Scientist: The target is a bacterial exonuclease of the DNA polymerase III epsilon subunit family, and the binder is a 67-residue minibinder.

Target sequence: MIRFFKKHRPEDPDFWKAYEAKFSEKLPEFIDENEFIILDTETTGFDYDKDRILCIGAVKLKSNTIEVANAFEIYLHQEQFNPETVKIHGIVKNDPENTATEAEAIQQFLDYIGNAVLVAHHANFDIGMVNHALKRLQLPKLKNKVLDTMTLYRATRINSNLIDRNKHYSLDELAENLNISLKDRHTASGDAMITAIAFLKTISRLYKNERGKLKDLFKIK

Starting design: MISIKIRLLKDGTIRVSLRDPDGFSLTLIVLKDIAPYFRAFFRDYLPEYFDPKTDRIKEEYFEYVEE

Computed backbone of the complex, before any changes:
């Protein structure tokens, strides 16, 4: 007789199940048929284990349309943050009227992003910070596909004699090269908007008058 | 020819559409209550279409406003 040892684990919360269920649908073939969520995070620092998300900003983009009226912005209350590393004007960390818990923010963020493709500048950082927040909530990693505007923009420059093929473009350099104002730099909402415009201009350079396929974007490294 | 068009939608949003012959197109959907500031979006994010001397979108690109 063989006996199994059962580990007792909590069931996933309803908001995670709702998020996970959205991935039963295949993504549309063409870029212009897909919804993209362009996001940026403001954090206490760059260490996934020690540092925490202070703000998530995001906008929805489909085809050439940015839904400014439906932008996402949420400020997080964090117990362990260093106030000297955070310069958010007018926002006091630990103000419960204007901040959400990490669990609340993640739940609202997952509801906002659905199964859409995520876009960020230096995306591994923002996705990594979100995935570590999910890990603290004992939840799996994000299931979404991810694009990086730095990588995509670099691909627009590969056919130029002026390009360093290993160059890492900062968001400031990208914005300057694409004639996007830096006025709202250093806020999650402003950086998300700059990134959204940069994404649109970059896609336009890659495909000009052609209808691009989503899978070809994921091949760009 | 570059054009910027504004359309008021029935749901209380405004659609601002930019078409640029270089293949770049952008549509913004903004809340009606911030409609007087849609020009600031071009000032703040897309300065090549904005005239800082007049504090307005460049007149040569502006076609018309529907409804």
């Amino acid at each position: 007789m063989i006996r199994f040892f059962k580990k007792h684990r909590p069931e996933d919360p309803d908001f995670w199940k709702a998020y996970e269920a959205k991935f039963s649908e295949k993504l549309p073939e063409f870029i212009d048929e897909n919804e993209f969520i362009i996001l940026d995070t403001e954090t206490t620092g760059f260490d996934y284990d020690k540092d925490r998300i202070l703000c998530i900003g995001a906008v929805k983009l489909k085809s050439n349309t940015i839904e400014v009226a439906n932008a996402f912005e949420i400020y997080l209350h964090q117990e362990q943050f260093n106030p000297e590393t955070v310069k958010i004007h007018g926002i006091v960390k630990n103000d419960p009227e204007n901040t959400a818990t990490e669990a609340e923010a993640i739940q609202q963020f997952l509801d906002y992003i659905g199964n859409a493709v995520l876009v960020a500048h230096h995306a591994n950082f923002d996705i990594g910070m979100v995935n570590h927040a999910l890990k603290r909530l004992q939840l799996p990693k994000l299931k979404n596909k991810v694009l990086d505007t730095m990588t995509l923009y670099r691909a627009t420059r590969i056919n130029s004699n002026l390009i360093d093929r290993n160059k890492h473009y900062s968001l400031d350099e990208l914005a300057e090269n694409l004639n996007i104002s830096l006025k709202d730099r250093h806020t999650a909402s402003g950086d998300a908007m700059i990134t959204a415009i940069a994404f649109l201009k970059t896609i336009s350079r890659l495909y000009k008058n052609e209808r691009g396929k989503l899978k070809d974007l994921f091949k760009i490294k | 020819m570059i054009s910027i068009k504004i359309r008021l939608l029935k749901d209380g949003t405004i659609r601002v559409s930019l078409r640029d012959p270089d293949g770049f197109s952008l549509t913004l959907i903004v809340l009606k209550d911030i409609a007087p500031y849609f020009r600031a979006f071009f000032r703040d994010y897309l300065p090549e279409y904005f005239d800082p001397k007049t504090d307005r979108i460049k007149e040569e690109y502006f076609e018309y406003v529907e409804e």

How does it sit?

Colleague: The binder's third strand pairs with the target's backbone along N64 to A69. Binder F24 rests against target L200 and K201, while F41 and Y45, on the binder's first helix, cover target M193 and I197. All structures and changes in binding here come from computation, not measurement.

Scientist: The starting design is our reference. What does the mutation V30→W do, where the third strand touches target V68?

Colleague: Predicted binding is about the same, so the reference stays. Tryptophan still touches V68, and its bulk finds no new partner. The pose shifts, bringing binder L28 against the target but costing Y45 some contacts.

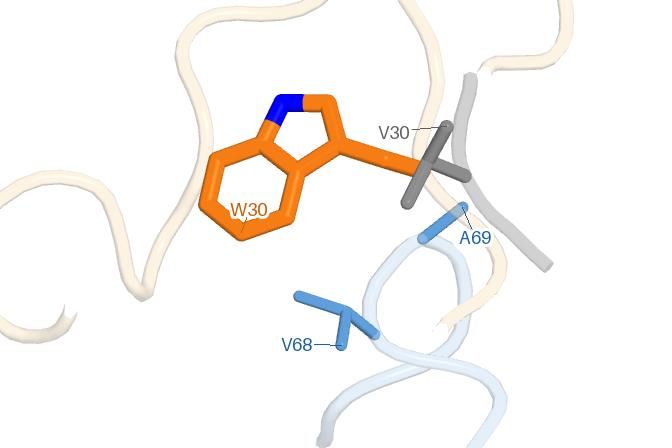
V30→W beside target V68 and A69, with the old side chain gray, the new one orange and target residues blue. Each close-up shows one of several predicted models, with close polar atoms joined by dashes; the discussion ignores those that don't recur across predictions.

Scientist: Next come L26→F, I29→F and P47→M. Strand residue L26 touches target I66, I29 lies against T65 and E67, and loop residue P47 meets S181.

Colleague: The predicted effect is neutral, and none is kept. F26 extends to target I197 and L200, and F29 preserves the strand pairing. But M47 has no lasting contact, and the shifted helix loses hydrogen bonds to target S181 and D184. Gains and losses may cancel.

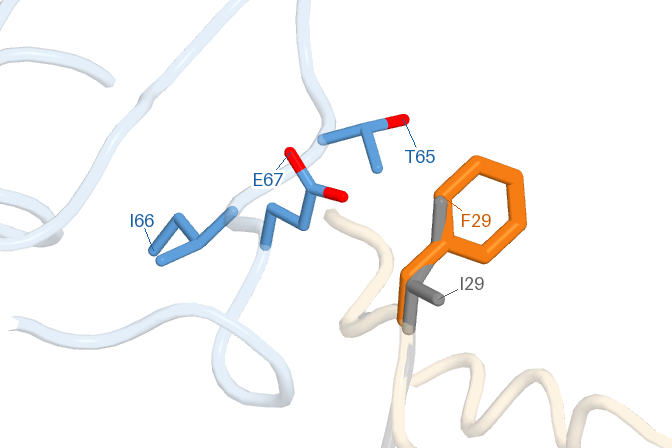
I29→F with target T65, I66 and E67.

Scientist: What about L26→Q alone, replacing the leucine against target I66?

Colleague: It is less likely to bind, by the model, and is dropped. No reliable placement emerges. A polar amide probably suits this greasy patch poorly.

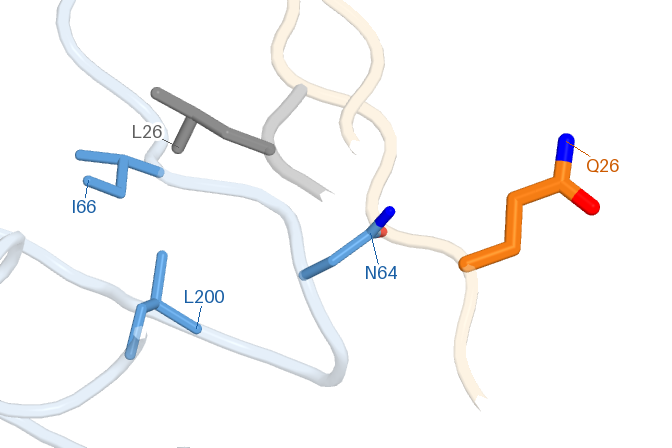
L26→Q overlaid on the reference pose, near target N64, I66 and L200.

Scientist: And V30→N, at the valine touching target V68?

Colleague: Predicted binding hardly changes, so we keep valine. Asparagine hydrogen-bonds to target E67, while the pose shifts and binder I29 loses its backbone bond to A69. Position 30 seems tolerant of quite different side chains.

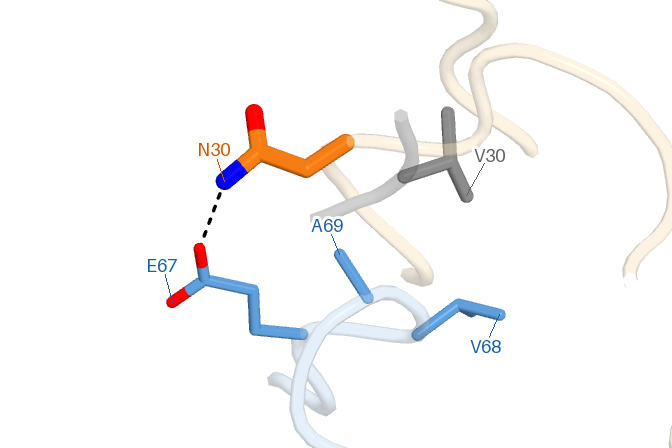
V30→N with target E67, V68 and A69.

Scientist: Now take F24→Y, L26→N and E48→D. F24 touches target L200 and K201, L26 touches I66, and loop residue E48 forms a salt bridge with K201.

Colleague: The predicted effect is negative, and the reference stands. The binder's position becomes uncertain. Added polarity on the strand or a shorter reach to K201 could hurt, but this trial cannot separate them.

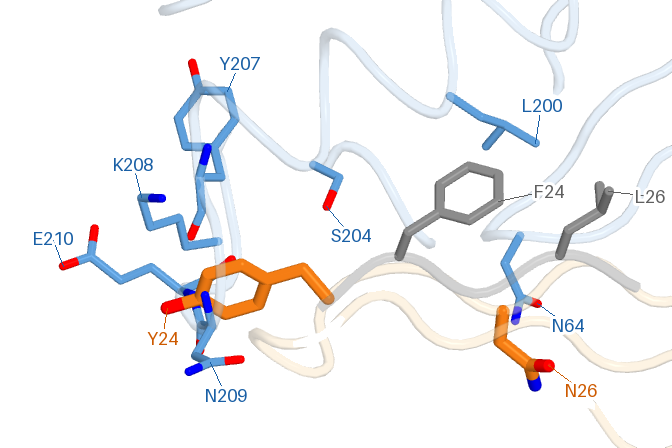
F24→Y and L26→N overlaid on the reference pose, with target residues including N64, L200 and S204.

Scientist: What does L26→N do by itself at that contact with target I66?

Colleague: Predicted binding is weaker, so leucine remains. Again the model cannot place the binder reliably, so this mutation could explain the previous trial. With both amides unfavorable and phenylalanine tolerated in combination, position 26 appears to need a hydrophobic side chain.

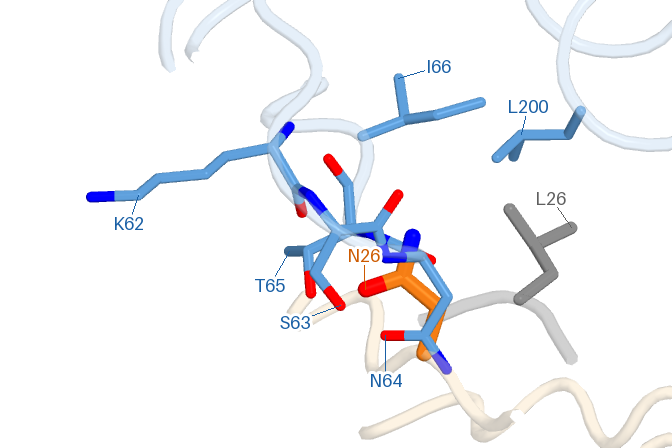
L26→N overlaid on the reference pose, near target N64, I66 and L200.

Scientist: R19→T is on the second strand, where arginine has no lasting target contact. What happens?

Colleague: Predicted binding is much stronger, and this becomes the reference. Threonine makes no lasting contact either, but the pose shifts. Binder T27 hydrogen-bonds to target N64, L28 meets I66 and Y37 meets S189, while D44 and Y45 lose their bonds to S181. Threonine favors strands and may steady the binder's sheet, though the contacts alone don't explain so large a gain.

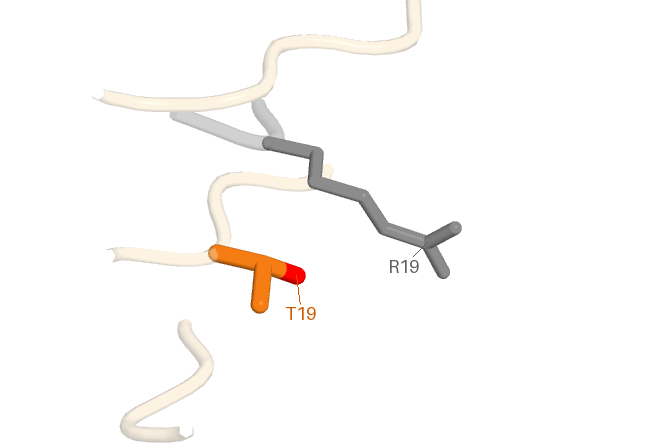
R19→T, with the earlier binder overlaid on the variant's pose and no target residue close enough to show.

Scientist: Then A35→Q, Y37→Q and A40→G? Loop residue Y37 touches target A71, E73 and S189. Neither A35 in that loop nor A40 in the helix has a lasting contact.

Colleague: The predicted effect is strongly positive, and all three enter the reference. Q35 hydrogen-bonds to the backbone of target V68, Q37 retains S189, and G40 just grazes S181, K183 and D184. The new bond may anchor the loop, and glycine may let the helix sit closer, but no single mutation can take the credit.

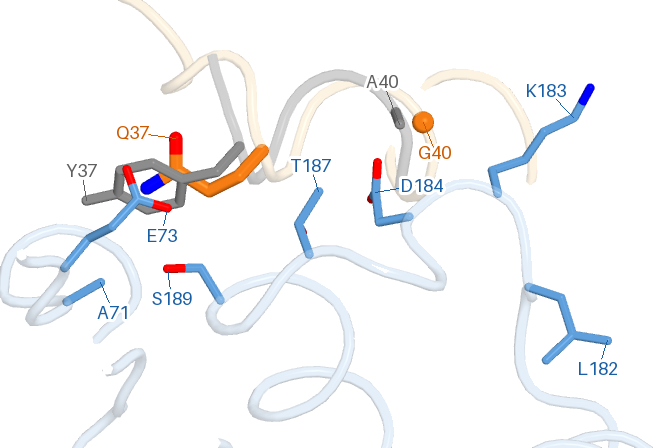
Y37→Q and A40→G, with target residues including E73, K183, D184 and S189.

Scientist: How about S25→D, Q35→Y and G40→R? Strand residue S25 hydrogen-bonds to target N64, Q35 bonds to V68's backbone, and G40 grazes the loop around K183.

Colleague: That variant is far less likely to bind, by the model, and is discarded. It has no dependable pose. Disrupted hydrogen bonds or arginine crowding the target loop are plausible causes.

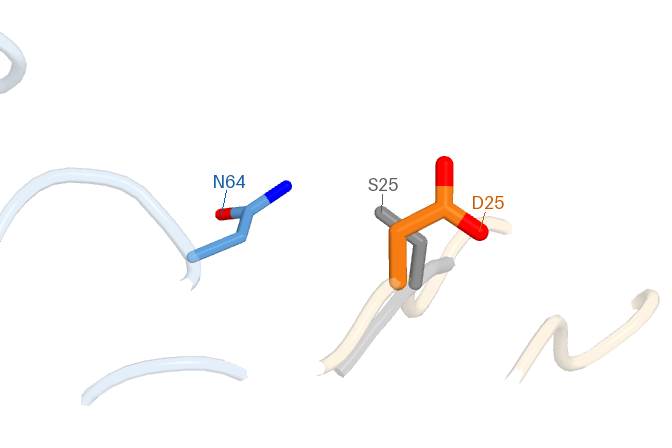
S25→D beside target N64.

Scientist: And F41→Y? This helix residue covers target M193 and I197, and its backbone bonds to D184.

Colleague: Predicted binding is essentially level, and phenylalanine stays. Tyrosine keeps those contacts and adds target S181. The shared ring probably does the work.

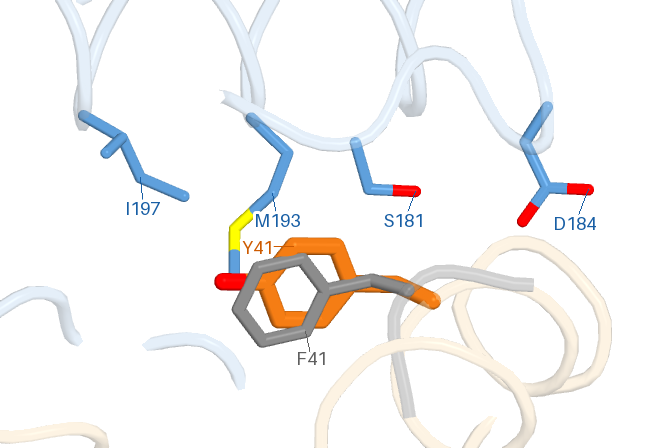
F41→Y with target S181, D184, M193 and I197.

Scientist: Consider L28→M, L31→I and F38→L. Strand residue L28 touches target I66, V68 and M193. In the loop, L31 touches A69, and F38 spans V68, A71, S189 and M193.

Colleague: The predicted effect is negative, so none is carried forward. I31 keeps A69, but M28 loses I66 and L38 retains only S189. Despite some gains elsewhere, thinner coverage of the hydrophobic patch is a likely cause.

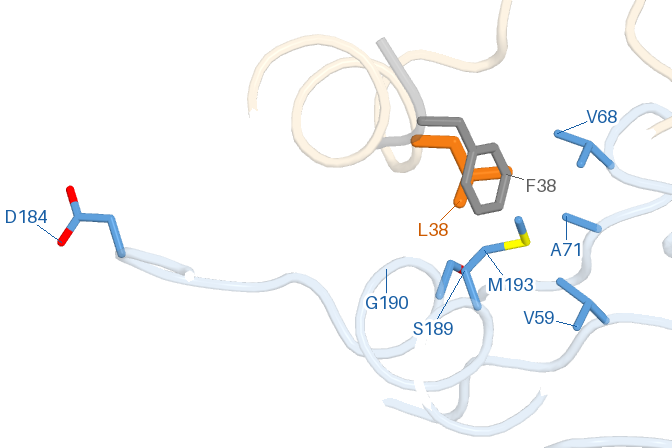
F38→L with target residues including V68, A71, S189 and M193.

Scientist: What of Q35→I, G40→S and F41→V? They replace the glutamine bonded to target V68's backbone, the glycine near K183, and the ring on M193 and I197.

Colleague: Predicted binding is much weaker, and the reference holds. S40 gains a hydrogen bond to target D184, but I35 cannot make glutamine's bond, and both V41 and binder L26 lose I197. Those losses probably outweigh the gain.

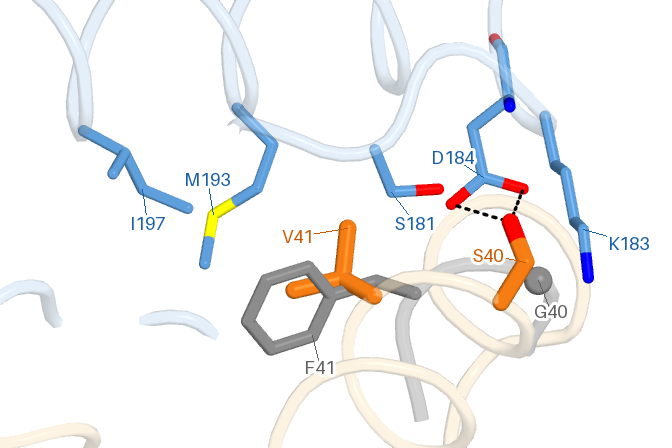
F41→V and G40→S with target S181, K183, D184, M193 and I197.

Scientist: What about L28→F alone, at the leucine against target I66, V68 and M193?

Colleague: It is more likely to bind, by the model, and becomes the reference. The ring keeps those partners and reaches target I197, while binder F38 gains V59 and F42 gains V68. It seems to fill the hydrophobic space between the target's strand and helix more completely.

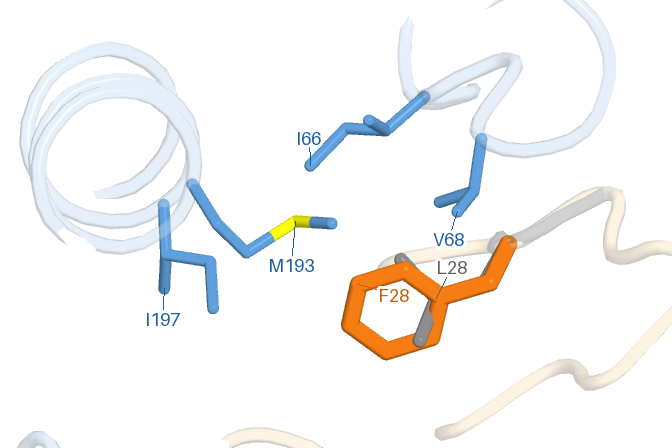
L28→F with target I66, V68, M193 and I197.

Scientist: And R43→H, where the helix's arginine forms a salt bridge with target D184?

Colleague: The predicted effect is negligible, so arginine stays. Histidine has no lasting contact, though binder F41 and D44 pick up target S181. The bridge may be dispensable, or those contacts may compensate.

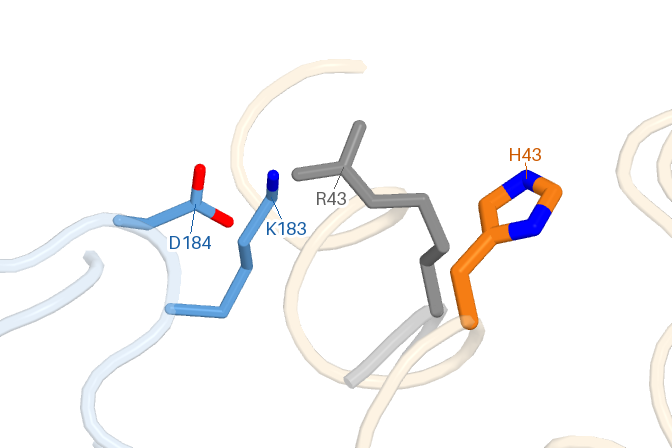
R43→H near target K183 and D184.

Scientist: Now I29→L, Q35→E and F41→I. I29 pairs with the target strand and touches T65 and E67, Q35 bonds to V68's backbone, and F41 covers M193 and I197.

Colleague: Predicted binding is weaker, and these are left out. L29 preserves the pairing, but E35 loses the hydrogen bond, plausibly because glutamate lacks glutamine's donor group. I41 meets target D184 but loses I197. Either loss could contribute.

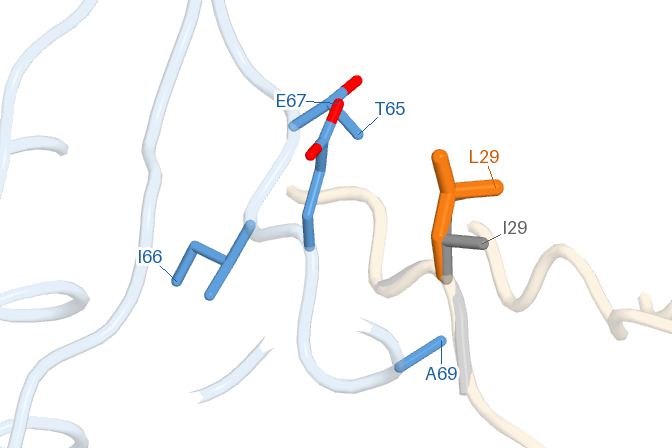
I29→L with target T65, I66, E67 and A69.

Scientist: Which design is best overall?

Colleague: The one carrying R19→T, A35→Q, Y37→Q, A40→G and L28→F. Its predicted binding is much stronger than the starting design's, with a confidently modelled interface.

Final design: MISIKIRLLKDGTIRVSLTDPDGFSLTFIVLKDIQPQFRGFFRDYLPEYFDPKTDRIKEEYFEYVEE

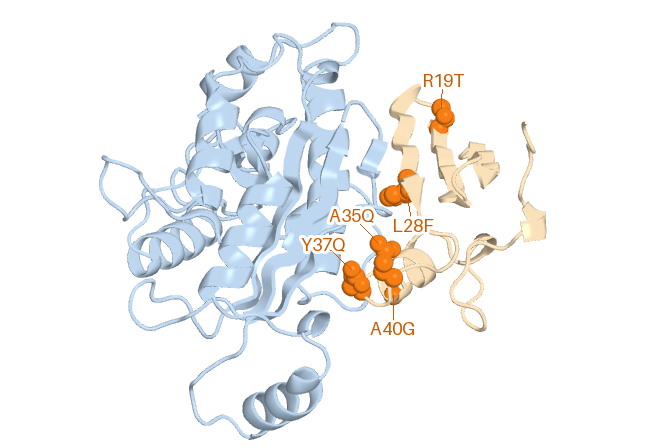
The final complex, with the target pale blue, the binder pale orange and side chains that differ from the start as orange spheres.

Scientist: So what does this target want from a binder?

Colleague: The predictions favor a strand paired with target N64 to A69 through binder T27 and I29, beside hydrophobic side chains covering target I66, V68, M193, I197 and L200. That means a nonpolar residue at binder position 26 and phenylalanine at 28, with rings retained at 24, 38 and 41. Away from the interface, they favor threonine over arginine at 19. Glutamines at 35 and 37 with glycine at 40 are favored as a set, while 30 and 43 look more forgiving.

They argue against polar amides at 26. More tentatively, since these mutations came in groups, they disfavor shrinking the rings at 38 and 41 or giving up Q35's hydrogen bond to the target backbone.